The binder covered a surface made mostly of loops on its target, an SMP-30/Gluconolaconase/LRE-like region-containing protein from Salinimicrobium. Tryptophans, leucines and a methionine lay there among acidic and basic side chains. The binder, a 69-residue minibinder, met this surface mainly through its fourth helix and the loop after it, with further contacts from helix 2 and a preceding loop. All structures and binding changes described here were computed from modelled interfaces rather than measured.

The target sequence was: MITLKIKTMKPLFMIFFVCGSFAFAQDQKVPEIKLTGFSHPESVIYDAGTEYFYVSNMADKTEGDGFISRISRKWKEQDHTWVTGLDDPKGMVIKKNKLYVTDVTQLVEIDLQSGEVLKRIPVEGSQSLNDPALDENGVLYFSDLAAGSIYKMNEAGEIKEWLKSSELERPNGLFLTPEYILVAAWGQEQNGNFLKIDRKTREVTPISKNGIGNLDGIQPKADGEYFISDWASGKIYTIDMKGNLSEEFTSEKSSGDILFQQDENKLYLPMNLQNEIWIYNLN

The binder began as: MTSPAARAVIEAAARLGVILSPAFAEQFVEFFDDYYGPSGEKTLDEVLADDDDLTEALFLYRKMRKPLR

Computed backbone of the complex, before any changes:
Amino acid sequence: MITLKIKTMKPLFMIFFVCGSFAFAQDQKVPEIKLTGFSHPESVIYDAGTEYFYVSNMADKTEGDGFISRISRKWKEQDHTWVTGLDDPKGMVIKKNKLYVTDVTQLVEIDLQSGEVLKRIPVEGSQSLNDPALDENGVLYFSDLAAGSIYKMNEAGEIKEWLKSSELERPNGLFLTPEYILVAAWGQEQNGNFLKIDRKTREVTPISKNGIGNLDGIQPKADGEYFISDWASGKIYTIDMKGNLSEEFTSEKSSGDILFQQDENKLYLPMNLQNEIWIYNLN
Amino acid sequence: MTSPAARAVIEAAARLGVILSPAFAEQFVEFFDDYYGPSGEKTLDEVLADDDDLTEALFLYRKMRKPLR
């Protein structure tokens, strides 16, 4: 019965281990660039008008040390303390000449040119604001992960709870289409699903099944097809509106609120625990 | 008075250079029980003893925390 210890007799040959290692290696991708100097970066966005990236940093303390980094397109200018004095800033959107940032229980309005904080808008009843998104008319929606809520800000700047439901499965990432709000759910007692909310009826319907991860970011890849990040596994999925799910690649745990730059075919991953932005070339 | 669990959290966080108030440390203990307790996979003591586990748990607490009241 010792004849099959050929696998032990050939430890340098490593056929048995190579097969297992080879399977895992094919699922992983190496970032083209790792940007450093962040402190628990949660979200990254880009503005073509200013040609800057903006990165939210939750930092270490519970209050007062959160900041927004501003980084030029080719990394030459890196101002990691462009905006300071936030608590735990998370998601961001740019609307007109303003940067909107969710910061625990406030929506913070920042002048995009100067970095001046213009307003800190309390969101009554909120618990842990996460991701903002704009619809096709520039109307702002944002998620509250802990409250299980979606808020809406009208043109007058008034914020109201638009939907509260356990069916949102601790909502995190948001993306607006004309018919739906798409939701990357963190999950509750089970892993979260990719969800759609009918904007007219407010009906919540899972697009994925059986919970697929602790979902965080959503970025359009193509018409009706989206990249989504799984924070816990480090996987980046693509999913369409019919629920056809595939793994694009595997990064590492803590891939947060991602950015896809379609013209470059690159994904930007804010690595929450590694304190870096990892840039992947999908070509 | 800061509970023994919350004091252990404060001391462990300080090892990472993270300063927590007693109120936030008590809320972290509640978060830990709610989020990690059902699985039973890791105890609080185990998380506090491992720098990577503690860093992850502190981050998740701040991602999901409720306001102090």

Each round altered the parent sequence, meaning the best design up to that point. The first introduced T55V in helix 4, where the binder's Thr55 only grazed the target's His40 and Leu273. The prediction was that if this substitution was made, the binder would bind worse. Val55 rested against the target's Trp231, Ala232 and Lys253, but the binder as a whole sat differently. Its new contacts therefore belonged to another, apparently less favorable arrangement, and Thr55 was kept.

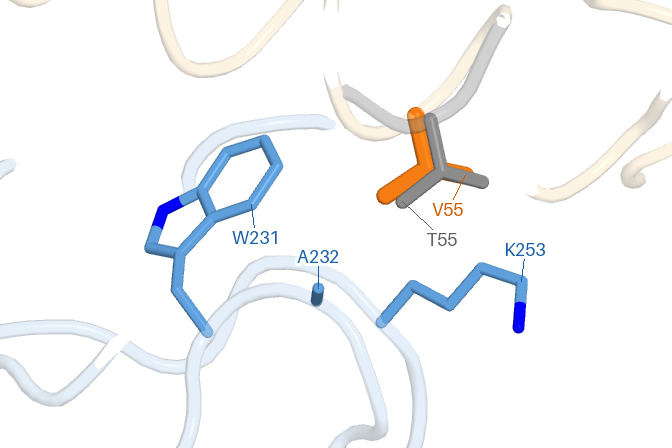
T55V is shown near target Trp231, Ala232 and Lys253, with the old binder laid onto the new pose, the old side chain gray, the new one orange and the target's residues blue. Dashes in these pictures mark polar contacts in a single prediction; a bond that most other predictions lack is treated as absent in the text.

Round 2 combined R62K and K63L in helix 4. The binder's Arg62 formed a salt bridge with target Asp88 and hydrogen bonds to the backbone of target Met58 and Ala59. Its neighbor Lys63 paired with the target's Glu42 and Asp216, hydrogen-bonded to Asn130, and lay against Lys90 and Trp186. Probably, by the model's estimate, the substitutions left the binder binding more tightly, and both entered the parent sequence.

Lys62 preserved the salt bridge and bonded to the backbone of target Met58 and Lys61. Leu63 gave up the polar interactions but stayed against target Lys90 and Trp186. Burying a charge means stripping away its water, a cost that salt bridges do not always repay, so leucine may have suited this site better. Neither substitution was tested alone, however, and the gain could not be assigned to either.

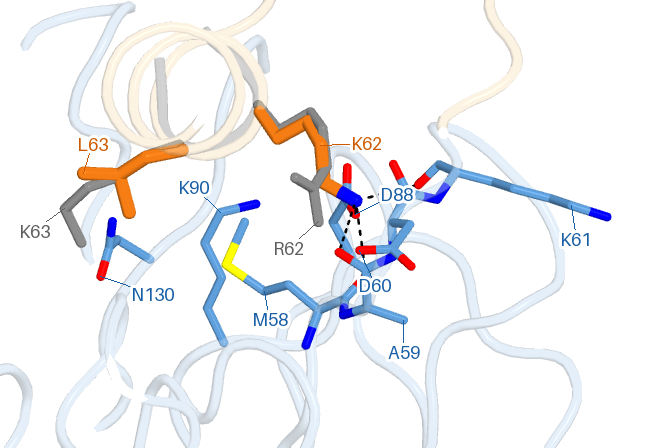
R62K and K63L are shown among target Met58, Lys61, Asp88, Lys90 and Asn130.

Round 3 made F59L and R65S. In helix 4, Phe59 nestled among the target's His40, Met58, Trp231, Asn272 and Leu273. In the binder's terminal loop, Arg65 paired with target Asp88, touched Val104 and bonded to the backbone of Thr62. Following these substitutions, the modelled complex was far less stable. Leu59 no longer reached target Trp231, Ser65 made only glancing contacts, and the binder's Tyr35 lost its hydrogen bond to target Trp186. Reduced aromatic packing and the missing charge could both have contributed, and the pair was discarded.

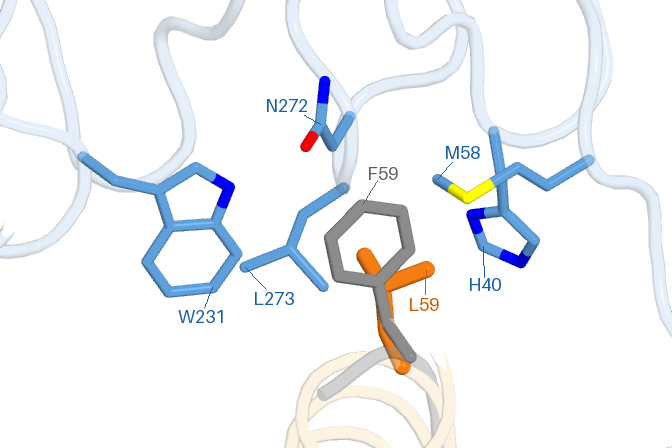
F59L is shown with target His40, Met58, Trp231, Asn272 and Leu273.

Round 4 joined Y35M to R65K, replacing the helix 2 tyrosine that bonded to target Trp186 and the arginine that paired with target Asp88. The predicted affinity trailed that of the parent sequence by a wide margin. Met35 scarcely reached the tryptophan, while Lys65 retained the salt bridge and the backbone hydrogen bond. This cast suspicion on the loss of tyrosine, but the binder's Pro67 also left target Thr105, so a disturbance of the terminal loop remained possible. Neither substitution was kept.

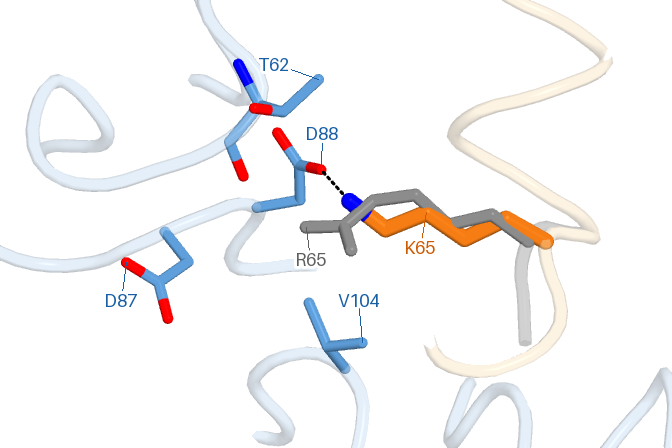
R65K is shown with target Thr62, Asp87, Asp88 and Val104.

Round 5 introduced F24R in helix 2, where Phe24 leaned on the target's Thr62 and Glu63. With this substitution, the binder appeared in the model to bind more tightly, and Arg24 joined the parent sequence. The arginine still lay against target Glu63 and now formed a salt bridge with it, suggesting that a positive charge suited this acidic loop better than a nonpolar ring did.

Other contacts shifted as well. The binder's Arg65 added salt bridges to target Glu63 and Asp87, and its Ile19 gained a backbone-to-backbone hydrogen bond with target Lys61. Meanwhile, the side chains of binder Lys62 and Arg65 released their hydrogen bonds to the target backbone. The benefit may have come from this whole rearrangement.

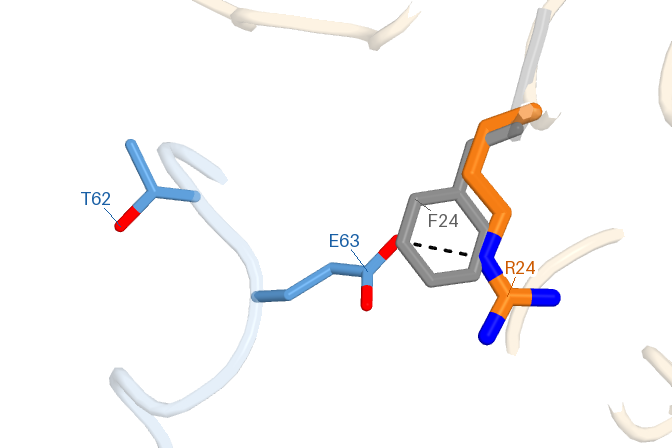
F24R is shown beside target Thr62 and Glu63.

Round 6 tested R65N, replacing the arginine that now engaged the target's Glu63, Asp87 and Asp88. Per the model, binding moved downward relative to the parent sequence. Asn65 merely brushed target Val104, Gln127 and Ser128, and although binder Lys62 regained hydrogen bonds to the target backbone, these did not compensate. A short, neutral amide presumably lacked both the reach and the charge for the acidic cluster, and Arg65 stayed.

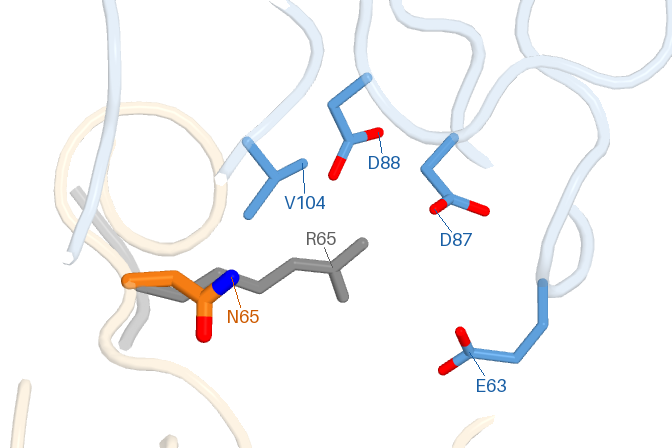
R65N is shown with target Glu63, Asp87, Asp88 and Val104.

Round 7 made L60E in helix 4, where Leu60 lay against the target's Trp186 and Trp231. If this substitution was made, the model indicated, the binder would bind far worse. Glu60 found a salt bridge with target Lys253 and still touched Trp231, but lost Trp186, and neighboring binder residues shed some of their packing. The new ion pair probably could not offset placing a carboxylate against an aromatic surface. Leucine was retained.

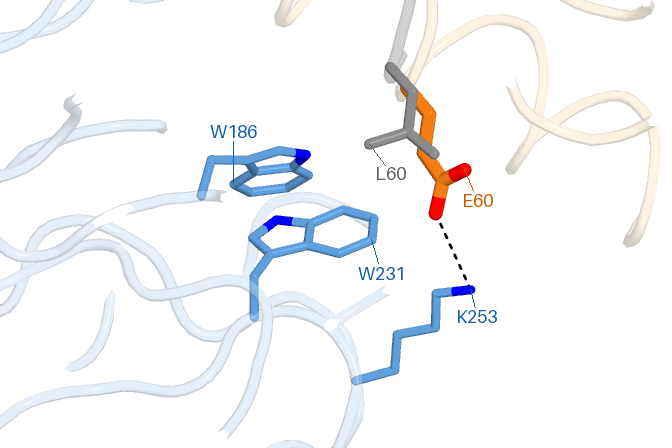
L60E is shown with target Trp186, Trp231 and Lys253.

Round 8 introduced I19T in a binder loop. Ile19 touched target Thr62, and its backbone bonded to that of target Lys61. The substitution probably left the binder binding about as tightly, according to the prediction. Thr19 lost the packing but preserved the hydrogen bond, which requires no particular side chain. The packing thus seemed to matter little, and with nothing gained, the parent sequence stood.

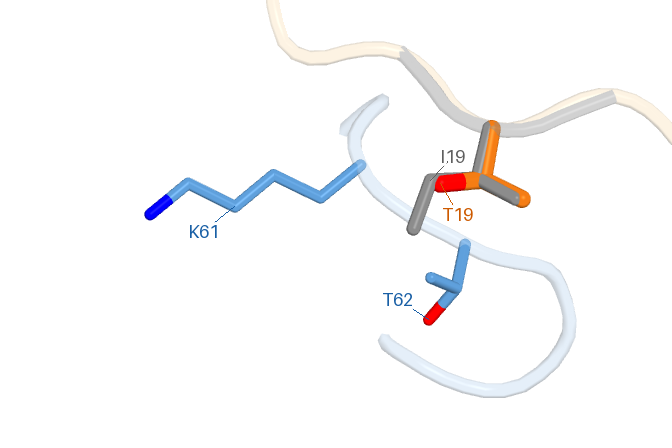
I19T is shown beside target Lys61 and Thr62.

Round 9 combined V18Y and E56D. The binder's loop residue Val18 touched target Asp60, while Glu56 in helix 4 lay along target Trp231, Lys253 and Leu273 and formed a salt bridge with the lysine. Following these substitutions, the complex was computed to be much less stable. Tyr18 hydrogen-bonded to target Asp60, and helix 2 gained contacts with target Arg170 and Gln188. However, Asp56 kept only its salt bridge, and binder Ile19 lost its backbone bond. The losses apparently outweighed the additions, and both substitutions were dropped.

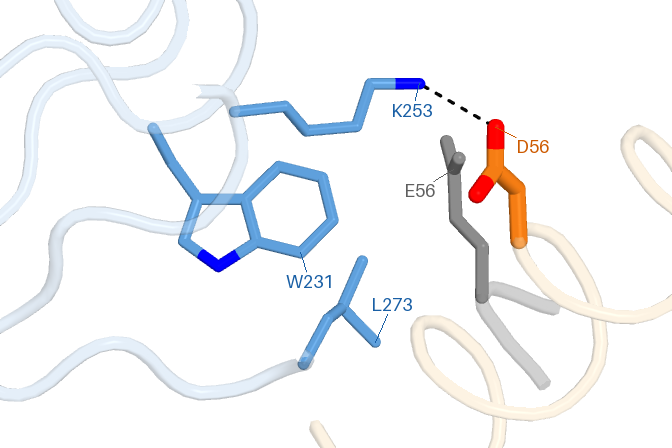
E56D is shown with target Trp231, Lys253 and Leu273.

Round 10 paired E56H, at the glutamate bridged to target Lys253, with L63I, at the leucine resting on target Lys90 and Trp186. The expected affinity fell far short of that of the parent sequence. His56 touched only target Trp231, whereas Ile63 kept its partners and added target Met58. The lost salt bridge was a plausible cause, though a beta-branched isoleucine is also less favorable than leucine in a helix. Neither was carried forward.

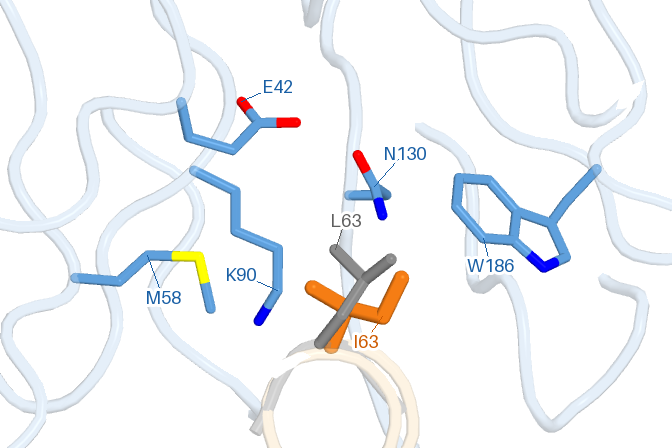
L63I is shown among target Glu42, Met58, Lys90, Asn130 and Trp186.

Round 11 made E56N alone, again altering the residue that spanned target Trp231, Lys253 and Leu273. With asparagine there, the modelled binder appeared to bind less tightly. Asn56 only skimmed those residues, and binder Arg65 lost its salt bridge to target Glu63. Because asparagine is both shorter than glutamate and uncharged, either difference could have been responsible. Glu56 remained.

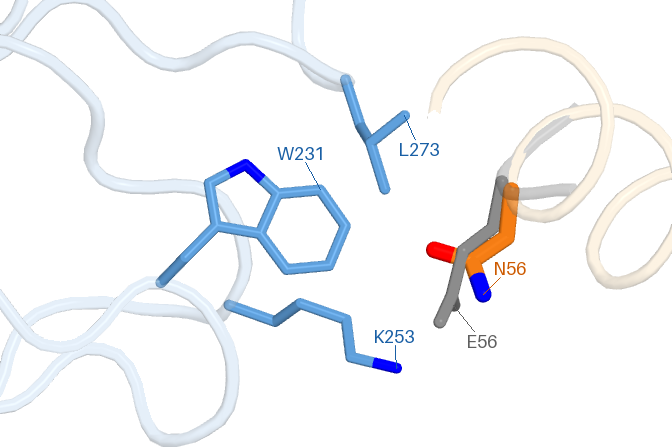
E56N is shown with target Trp231, Lys253 and Leu273.

Round 12 brought together Y35V and R65Q, at the tyrosine bonded to target Trp186 and the arginine facing the target's acidic cluster. Relative to the parent sequence, computed binding moved downward. Val35 had no lasting contact with the target, and Gln65 offered a hydrogen bond to target Asp88 in place of the salt bridges. Both positions had given up polar interactions, so either might have explained the decline, and the pair was set aside.

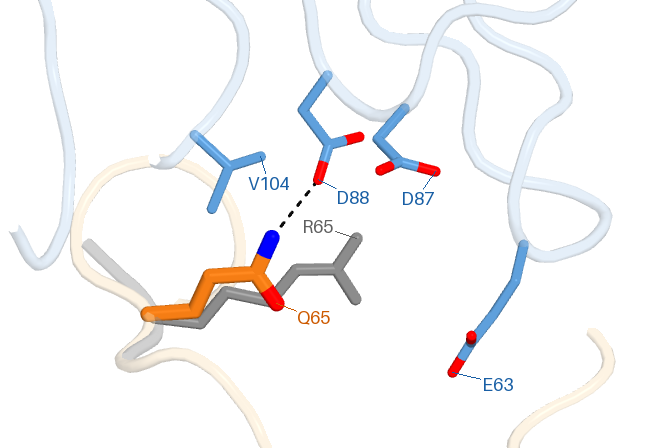
R65Q is shown with target Glu63, Asp87, Asp88 and Val104.

Round 13 introduced M64F at the end of helix 4, where Met64 contacted the target's Leu145 and Trp186. If this substitution was made, the binder was expected to bind about equally well. Phe64 kept both partners and reached target Arg170, while binder Leu63 also met target Leu145. The site seemed to tolerate a larger hydrophobic group without rewarding it, and methionine stayed.

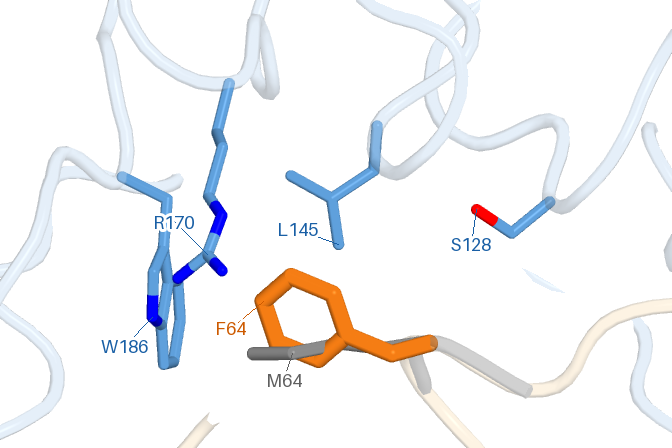
M64F is shown with target Ser128, Leu145, Arg170 and Trp186.

Round 14 combined E56Q and M64A, changing the partner of target Lys253 and the methionine that covered target Leu145 and Trp186. In the prediction, these substitutions probably left the binder binding far less tightly. Gln56 still lay against target Trp231 and Leu273, but its salt bridge became a hydrogen bond. Ala64 hardly reached the target, and binder Tyr35 lost its bond to target Trp186. The loss of charge and of hydrophobic bulk may each have mattered, and neither substitution was adopted.

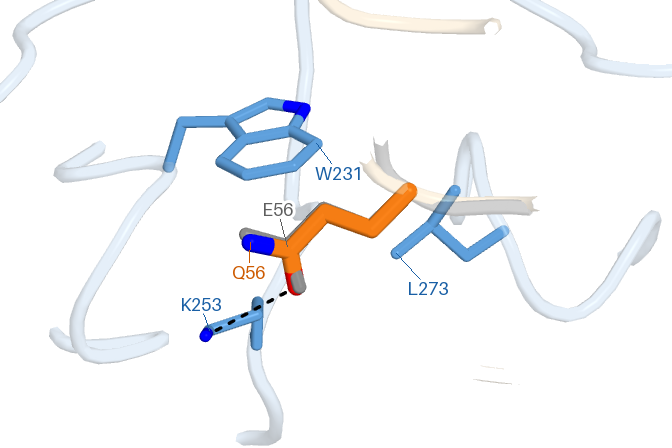
E56Q is shown with target Trp231, Lys253 and Leu273.

Round 15 tested E56D by itself, shortening the side chain that ran along target Trp231, Lys253 and Leu273. Following this substitution, the predicted complex was less stable. Asp56 held the salt bridge but lost the packing, and binder Arg65 again parted from target Glu63. Charge alone therefore seemed insufficient. Glutamate, which was kept, probably used its extra methylene group to lie against the surface while reaching the lysine.

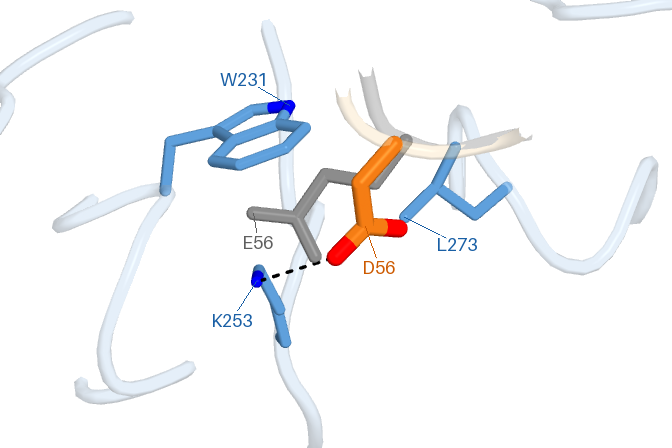
E56D is shown beside target Trp231, Lys253 and Leu273.

Round 16 made D34Y in helix 2, where Asp34 had only a faint contact with target Gln188. The computed affinity roughly equalled that of the parent sequence. Tyr34 rested on target Arg170 and hydrogen-bonded to it, while binder Arg65 lost its salt bridge with target Glu63. These changes may have cancelled, or each may have been minor, and Asp34 was retained.

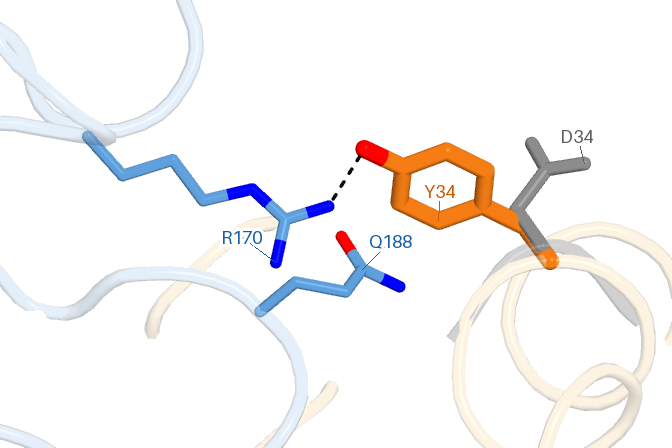
D34Y is shown with target Arg170 and Gln188.

Round 17 introduced P38R and S39N in helix 2. Pro38 lightly touched the target's Gln188 and Glu189, and Ser39 just reached the same glutamate. With these substitutions, the binder appeared in the model to bind about as tightly as before. Arg38 formed a salt bridge with target Glu189, while Asn39 had no steady partner. An ion pair at the rim of an interface is often screened by water, which may explain the lack of benefit. Neither substitution was kept.

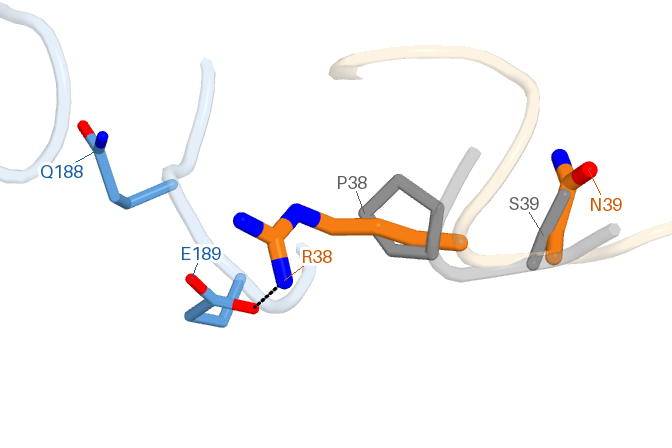
P38R and S39N are shown near target Gln188 and Glu189.

The best design overall carried F24R, R62K and K63L. It was predicted to bind far better than the starting design, and its interface was modelled with confidence.

Its sequence was: MTSPAARAVIEAAARLGVILSPARAEQFVEFFDDYYGPSGEKTLDEVLADDDDLTEALFLYKLMRKPLR

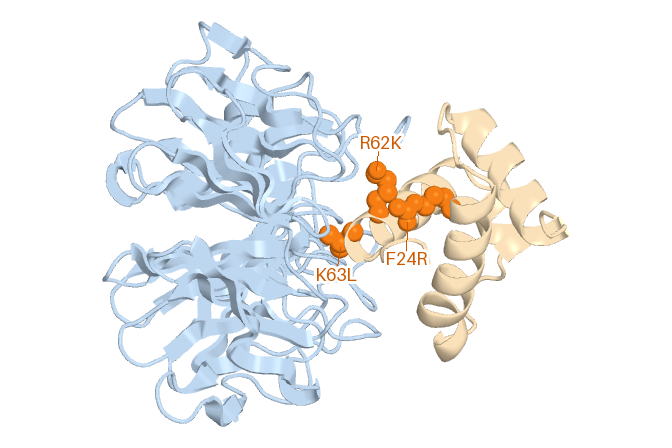
The whole final complex is shown with the target pale blue, the binder pale orange and the side chains that differ from the start as orange spheres.

Taken together, the predictions favored a hydrophobic face on helix 4, with Phe59, Leu60, Leu63 and Met64 covering the target surface around Trp186 and Trp231. Position 64 also accepted phenylalanine. Around this face they favored matched charges: glutamate at binder position 56 for target Lys253, and the binder's Arg24, Lys62 and Arg65 for the acidic patch of target Glu63, Asp87 and Asp88. Hydrogen bonds from binder Tyr35 and the backbone of Ile19 supported this arrangement. The preferences at positions 35, 59, 62 and 63 were less certain, because those residues changed only in paired substitutions.

The predictions disfavored an acid at binder position 60, valine at 55, a shorter or neutral residue at 56, and loss of the positive charge at 65, as well as combinations that shrank the side chains at 35, 59 or 64. Extra contacts from positions 34 and 38 brought no clear predicted gain. The favored binder kept the target's tryptophans covered with nonpolar side chains and met the nearby charges with long side chains of opposite sign.